Biochemist: The target is a 4'-phosphopantetheinyl transferase family protein from Nocardioides sp.: MEPRHLELVQRCASCGRDGHGRPTIVGHPDVHVSLSHTRGCVAAVAARSPCGIDVETIHRGPPPRGVLTEREAAWVRDDPDPARAFTMLWVRKEALVKAGIGTLAEVGSLDVLDPGSAGVPATMETWADPPYVGAWVVLDQAPT

The starting binder is a nanobody, numbered sequentially along its chain: EVQLVESGGGLVQAGGSLRLSCVASGIIFRGGFQAWYRQPPGNERDWVATISSTGTAYADSVKGRFTVSRDNAKNTLYLQMNSLEPEDTATYYCWDYEDEIWGQGTLVTVSS

Predicted structure:
Amino acid sequence: MEPRHLELVQRCASCGRDGHGRPTIVGHPDVHVSLSHTRGCVAAVAARSPCGIDVETIHRGPPPRGVLTEREAAWVRDDPDPARAFTMLWVRKEALVKAGIGTLAEVGSLDVLDPGSAGVPATMETWADPPYVGAWVVLDQAPT
Amino acid sequence: EVQLVESGGGLVQAGGSLRLSCVASGIIFRGGFQAWYRQPPGNERDWVATISSTGTAYADSVKGRFTVSRDNAKNTLYLQMNSLEPEDTATYYCWDYEDEIWGQGTLVTVSS
């Protein structure tokens, strides 16, 4: 099917309202999509397995302490560019949550240093194109 | 032109409640990544709570007592603080990660 004939909707599974929630393609429940945007950049991924994508500008402020494991916090602190190092871990965590792995409340115990997918069977890529950092993930199988 | 303005701070007795607000102008909170931080007297800023499109997260010291929320129609971030303790005394700051800006802060004093 040509992409221009697809209808993308964003509807919350909990409340049924438009404008938030995981995006889906009408009539194609076997196709998973994830979107992310920040000022100046948009990113998208589509796959036949659960997937997630996140793109952010490099965060130069103090990192939230509770969103990193102790190993991650030490790694970021010791890196020559701590802000870029933090943002790399953050986009991996957000991509995993978008793919259905964990919640934002749990990311402080989700170690994404090596492997970046926190040991979940998945294909993951992290990229940097300053001032942007991003990550996408596609799970090997839909979790049930 | 981009501005975050915190309000709602004040003096409260231990066990009390306060609701802080952070109003943004020149940027849009919807879909973004925001946080509350606090700076106790003579100490560094500490993370309190985060809200993003994927949910909320809290520092251990405030879990169960504080709730972060966002009203996208009013472009306002909130922090509901219940069961306040003297250790919660601090200047509270709003932070927007995408635009890398702080508000000017609102002082919360919890008396014993």
């Amino acid at each position: 099917m040509e992409p221009r004939h697809l209808e993308l909707v964003q509807r919350c599974a909990s409340c049924g309202r438009d404008g938030h929630g995981r995006p889906t393609i009408v009539g194609h429940p076997d196709v998973h999509v994830s979107l992310s945007h920040t000022r100046g950049c948009v990113a998208a991924v589509a796959a036949r397995s659960p997937c997630g994508i996140d793109v952010e500008t490099i965060h130069r402020g103090p990192p939230p302490r509770g969103v990193l494991t102790e190993r991650e916090a030490a790694w970021v602190r010791d890196d020559p560019d701590p802000a870029r190092a933090f943002t790399m871990l953050w986009v991996r965590k957000e991509a995993l949550v978008k793919a259905g792995i964990g919640t934002l409340a749990e990311v402080g115990s989700l170690d994404v240093l090596d492997p970046g997918s926190a040991g979940v069977p998945a294909t993951m890529e992290t990229w940097a194109d300053p001032p942007y950092v991003g990550a996408w993930v596609v799970l090997d199988q839909a979790p049930t | 032109e981009v501005q975050l303005v915190e309000s709602g701070g004040g003096l409260v007795q231990a066990g009390g409640s306060l609701r802080l607000s952070c109003v943004a102008s020149g940027i849009i909170f919807r879909g973004g990544f925001q946080a509350w931080y606090r700076q106790p007297p003579g100490n560094e800023r500490d993370w309190v709570a985060t809200i993003s499109s994927t949910g909320t997260a809290y520092a251990d010291s405030v879990k169960g007592r504080f709730t972060v929320s966002r009203d996208n129609a009013k472009n306002t971030l909130y922090l509901q603080m219940n069961s306040l303790e003297p250790e919660d005394t601090a200047t509270y700051y709003c932070w927007d990660y995408e635009d890398e800006i702080w508000g000017q802060g609102t002082l919360v004093t919890v008396s014993s």

Structural biologist: Every structure and outcome here is a computed prediction, with no experiment to confirm it.

Biochemist: For the first trial, is F33Y likely to hurt the interaction?

Structural biologist: Yes, it is predicted to hurt badly. The binder's Phe33, in CDR1, rests against target Trp90. With a hydroxyl added, the nanobody has no reliable placement, perhaps because space is tight in this setting. The starting design remains our template.

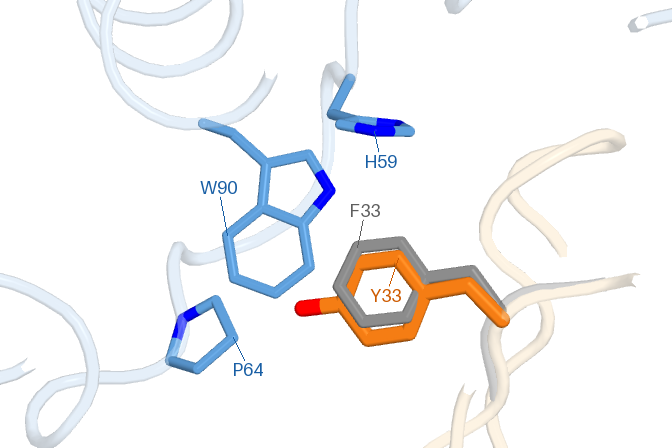
F33Y overlaid on the earlier pose, with the old side chain gray, the new one orange, and target His59, Pro64 and Trp90 blue. Each close-up shows one of several predicted models, with close polar atoms joined by dashes; only those that persist from model to model count as bonds in the text.

Biochemist: Weaker or stronger: the binder with Y97W?

Structural biologist: Much weaker, by prediction. Tyr97 in CDR3 lies against His59 and Pro64 of a target loop. Tryptophan leaves the docking uncertain, and I suspect its larger ring doesn't fit.

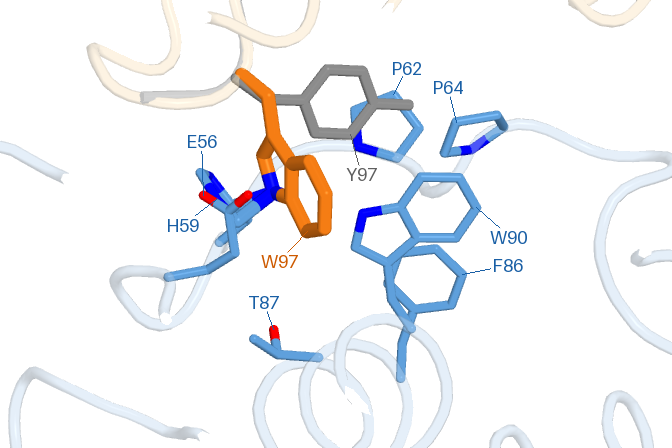
Y97W among target residues including His59, Pro64 and Trp90.

Biochemist: True or false: the T54I variant and the template bind about equally.

Structural biologist: False; predicted binding is far worse. Thr54 in CDR2 hydrogen-bonds to target Glu94 and nestles against that helix's Val97 and Lys98. Isoleucine gives no dependable complex, plausibly because it lacks the hydroxyl for that bond.

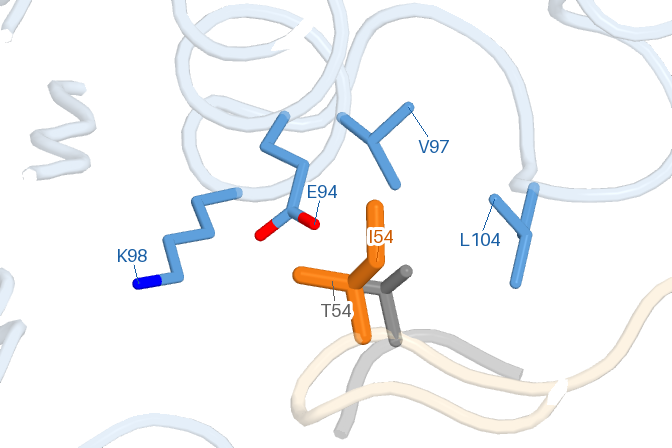
T54I with target Glu94, Val97, Lys98 and Leu104.

Biochemist: Is T54K worth synthesizing if I want tighter binding?

Structural biologist: No, it is expected to bind far worse. Lysine could in principle pair with target Glu94, yet no convincing arrangement emerges. Both replacements suggest this spot suits a short side chain bearing a hydroxyl.

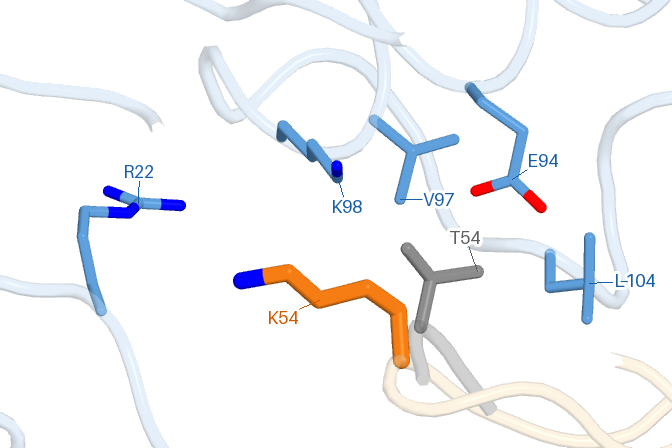
T54K overlaid on the earlier pose, near target Glu94, Val97 and Lys98.

Biochemist: Could you tell me whether D99N is likely to hurt?

Structural biologist: No, it is actually predicted to help, and it enters the template. Asp99 in CDR3 forms a salt bridge with target Arg39, whereas the neutral asparagine only grazes it. The contacts don't explain the gain.

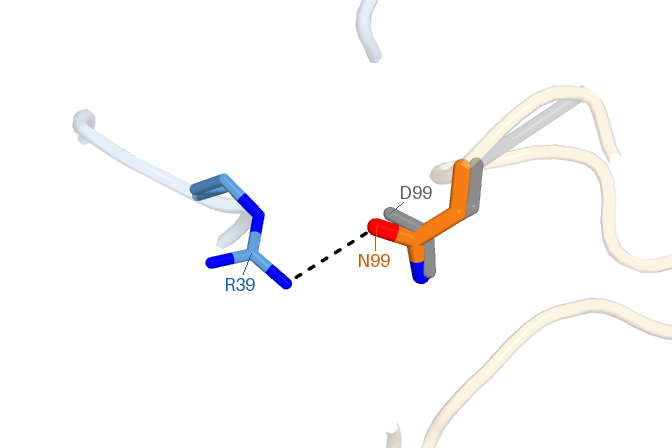
D99N beside target Arg39.

Biochemist: Weaker or stronger with N99Q?

Structural biologist: Far weaker in the prediction. The binder's Asn99 just brushes target Arg39, and with glutamine the whole binding mode becomes doubtful. The amide is only one carbon farther out, so length may matter, though such a faint contact hardly accounts for the drop.

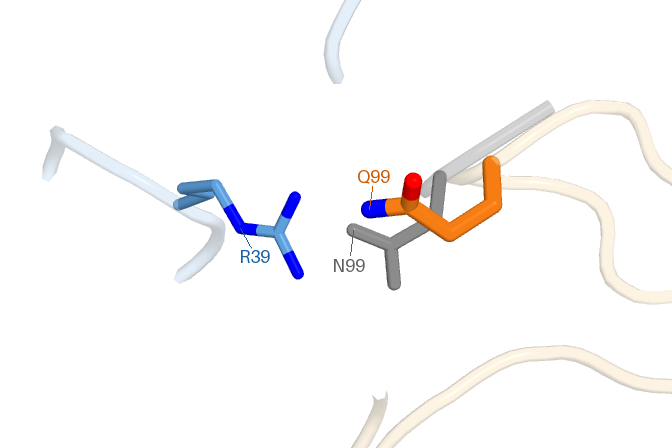
N99Q beside target Arg39.

Biochemist: My claim is that Y97S leaves binding about the same. True or false?

Structural biologist: False; the variant is predicted to bind better and becomes the template. The binder's Tyr97 touches target His59 and Pro64, while serine keeps only His59. Given the tryptophan result, I infer that less bulk here lets the surfaces settle together.

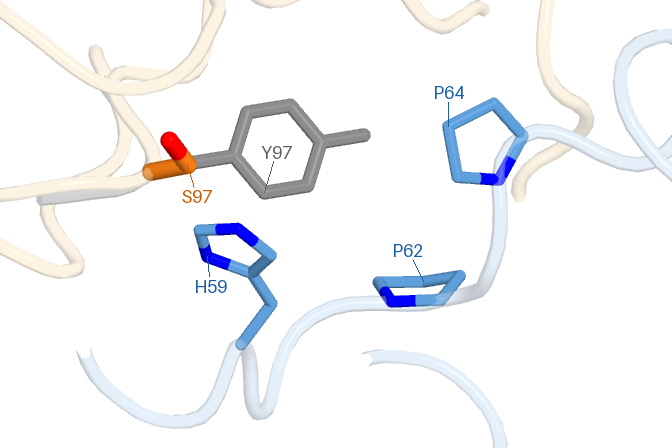
Y97S with target His59, Pro62 and Pro64.

Biochemist: Would F33I+G55K+N99K be worth making?

Structural biologist: No, its computed binding is far worse. In the current template, Phe33 sits among target His59, Pro64, Phe86 and Trp90, Gly55 in CDR2 skims target Leu104, and Asn99 now hydrogen-bonds to target Arg39. The variant can't be placed reliably. Losing the ring or bringing lysine near arginine could be costly, but this trial doesn't separate the causes.

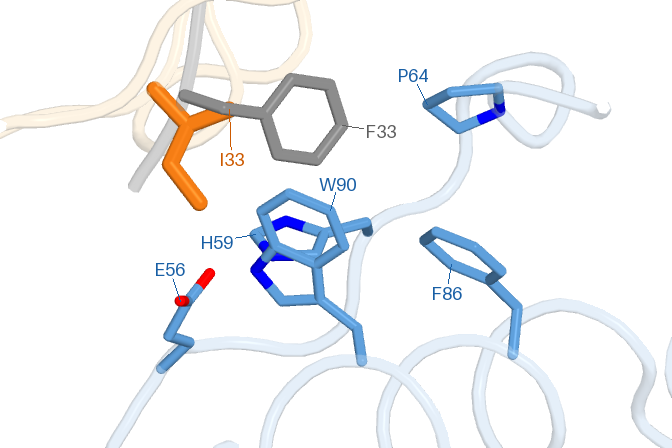
F33I overlaid on the earlier pose, near target His59, Pro64, Phe86 and Trp90.

Biochemist: Is G55R alone likely to harm the interaction?

Structural biologist: Yes, severely, according to the prediction. The binder's Gly55 has only a glancing contact with target Leu104, and arginine leaves the complex unresolved. There may be no room for a long side chain, or the loop may need glycine's backbone freedom.

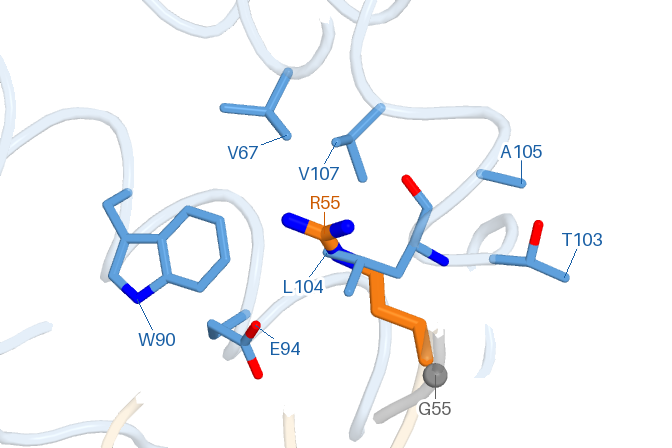
G55R overlaid on the earlier pose, near target Thr103, Leu104 and Ala105.

Biochemist: Weaker or stronger: F33Y+Y58E+N99D?

Structural biologist: Stronger, as modelled, and all three join the template. The binder's Tyr33 keeps phenylalanine's contacts with target His59, Pro64 and Trp90, but not Phe86. Its Asp99 turns the hydrogen bond with target Arg39 back into a salt bridge. Position 58 in CDR2 makes no consistent target contact before or after.

No single replacement can take the credit. F33Y alone fares badly in the starting design, so context matters; perhaps the binder's smaller Ser97 now leaves room for the hydroxyl.

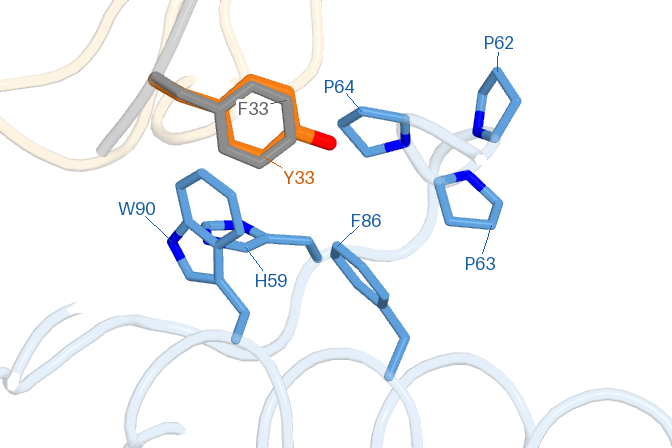
F33Y among target residues including His59, Pro64, Phe86 and Trp90.

Biochemist: True or false: A57S binds about as well as the template.

Structural biologist: False; it is predicted to bind worse. Either residue at this CDR2 position touches target Leu104. With serine, however, framework Trp47 loses contact with target Gly66, and binder Thr56 loses its backbone hydrogen bond to target Ala105. A polar group beside leucine may shift the local fit.

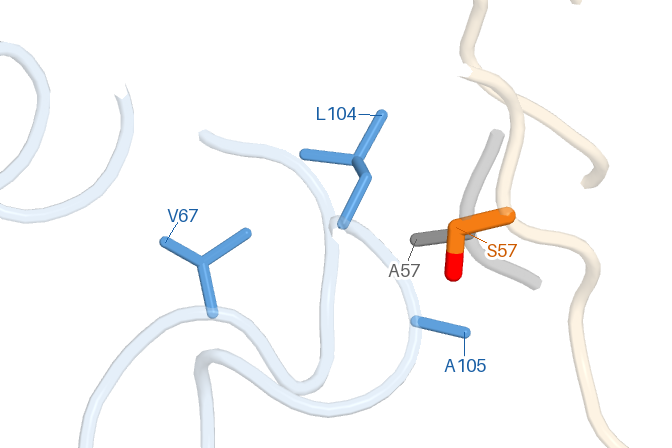
A57S with target Val67, Leu104 and Ala105.

Biochemist: Is Y33D+A57M+S97N worth synthesizing for tighter binding?

Structural biologist: No, expected binding is worse. The binder's Asp33 trades ring packing for hydrogen bonds to target His59 and Trp90, but lies near the target's negative Glu56 and Glu94. Binder Met57 reaches target Val67 and Trp90 as well as Leu104, and binder Asn97 adds a hydrogen bond to its contact with His59.

Meanwhile, the same binder Trp47 and Thr56 contacts disappear, along with the bond from CDR3's Glu100 to the backbone of target Arg60. Charge repulsion is a plausible cause, though it isn't isolated.

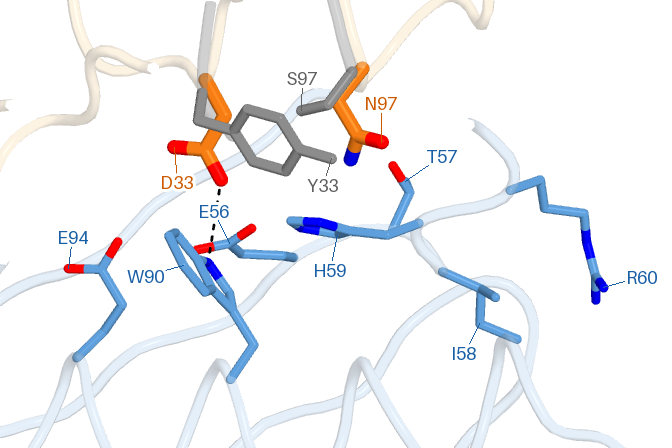
Y33D+S97N near target Glu56, His59, Trp90 and Glu94.

Biochemist: Would G32V+T54I+G55Y hurt the interaction?

Structural biologist: Yes, the predicted loss is large. The binder's Gly32, in CDR1, lightly touches target Glu56 and His59, its Thr54 bonds to target Glu94, and its Gly55 grazes target Leu104. No trustworthy docking remains. T54I is damaging alone in the earlier trial, but replacing either glycine could contribute.

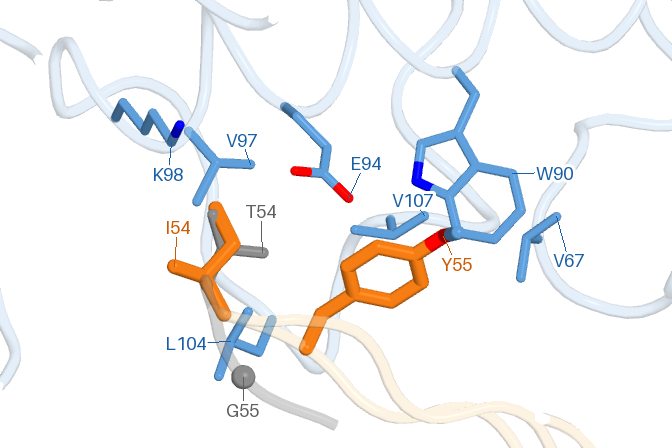
T54I+G55Y near target Glu94, Val97, Lys98 and Leu104.

Biochemist: And E100F, weaker or stronger?

Structural biologist: Much weaker, as computed. The binder's Glu100 lies against target Arg60 and hydrogen-bonds to its backbone. Phenylalanine touches target Ile58, His59 and Arg60 but cannot make that bond, and binder Glu98 also loses its bond to the backbone of target Arg39. Wider packing apparently can't replace those polar anchors.

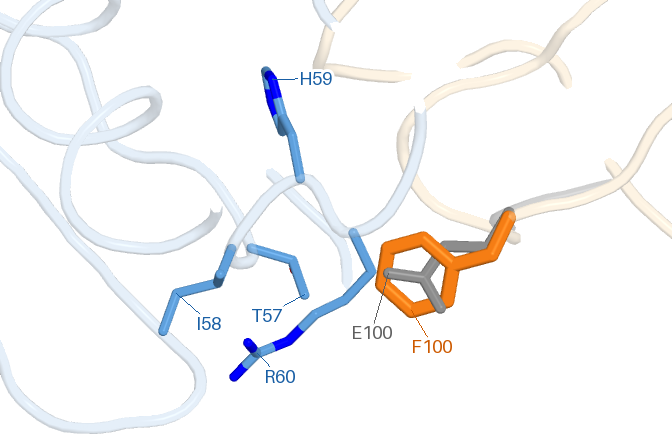
E100F with target Thr57, Ile58, His59 and Arg60.

Biochemist: Claim: the S52K variant and the template bind about equally. True or false?

Structural biologist: False; modelled binding is far worse. Ser52 in CDR2 hydrogen-bonds to target Glu94. Lysine forms salt bridges with target Asp54, Glu56 and Glu94 and leans on Trp90. Yet binder Trp47, Thr56 and Ser97 lose their respective contacts with target Gly66, Ala105 and His59. The long side chain may wedge the surfaces apart despite its complementary charge.

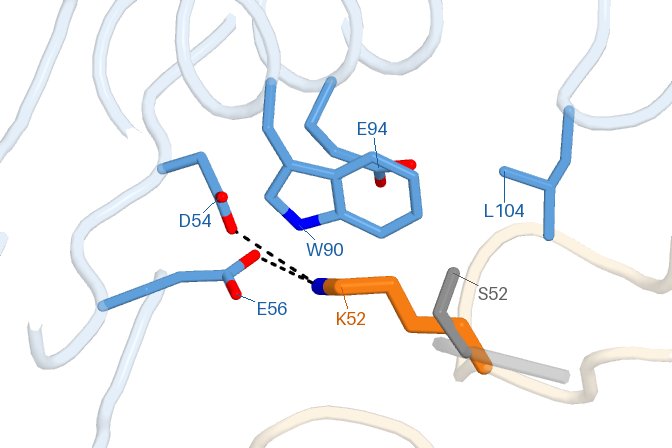
S52K near target Asp54, Glu56, Trp90 and Glu94.

Biochemist: Is R30W worth making for a tighter binder?

Structural biologist: Probably not; predicted binding is about the same, so the template stays. Arg30 in CDR1 scarcely reaches target His37, while tryptophan spreads over target His37, Thr38 and Arg39. The added contact brings no evident benefit.

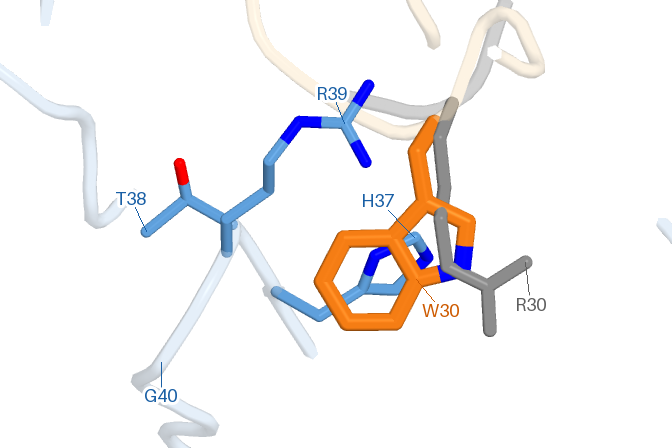
R30W with target His37, Thr38, Arg39 and Gly40.

Biochemist: Which design comes out best overall?

Structural biologist: The one carrying F33Y+Y58E+Y97S, with position 99 back to aspartate. It has a confidently modelled interface and is predicted to bind far better than the start: EVQLVESGGGLVQAGGSLRLSCVASGIIFRGGYQAWYRQPPGNERDWVATISSTGTAEADSVKGRFTVSRDNAKNTLYLQMNSLEPEDTATYYCWDSEDEIWGQGTLVTVSS

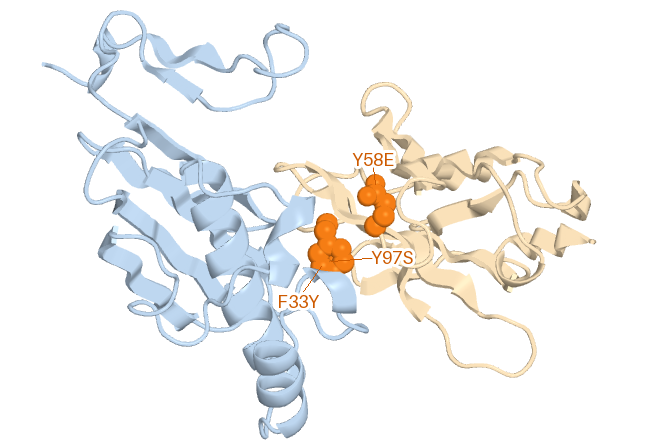
The whole final complex, with the target pale blue, the binder pale orange, and side chains that differ from the start as orange spheres.

Biochemist: So what does this target want from a binder?

Structural biologist: The predictions favor aromatic packing along the target's His59 to Gly66 stretch and Trp90, supplied by binder Tyr33, Tyr37, Trp47, Trp95 and Trp102, with a small serine at 97. Tyrosine at 33 is favored only in the company of binder Ser97, Glu58 and Asp99.

In CDR2, they favor compact residues: the hydroxyls of Ser52 and Thr54 for target Glu94, Gly55 and Ala57 beside target Leu104, and the Thr56 backbone paired with target Ala105. In CDR3, they favor polar anchors: Glu98 for target Thr38 and the Arg39 backbone, aspartate or asparagine at 99 for target Arg39, and Glu100 for the backbone of target Arg60.

They disfavor bulk at binder positions 52, 54, 55 and 97, serine at 57, a longer side chain at 99, phenylalanine at 100, and possibly negative charge at 33. Above all, they disfavor gaining local contacts at the expense of existing hydrogen bonds to the target's backbone.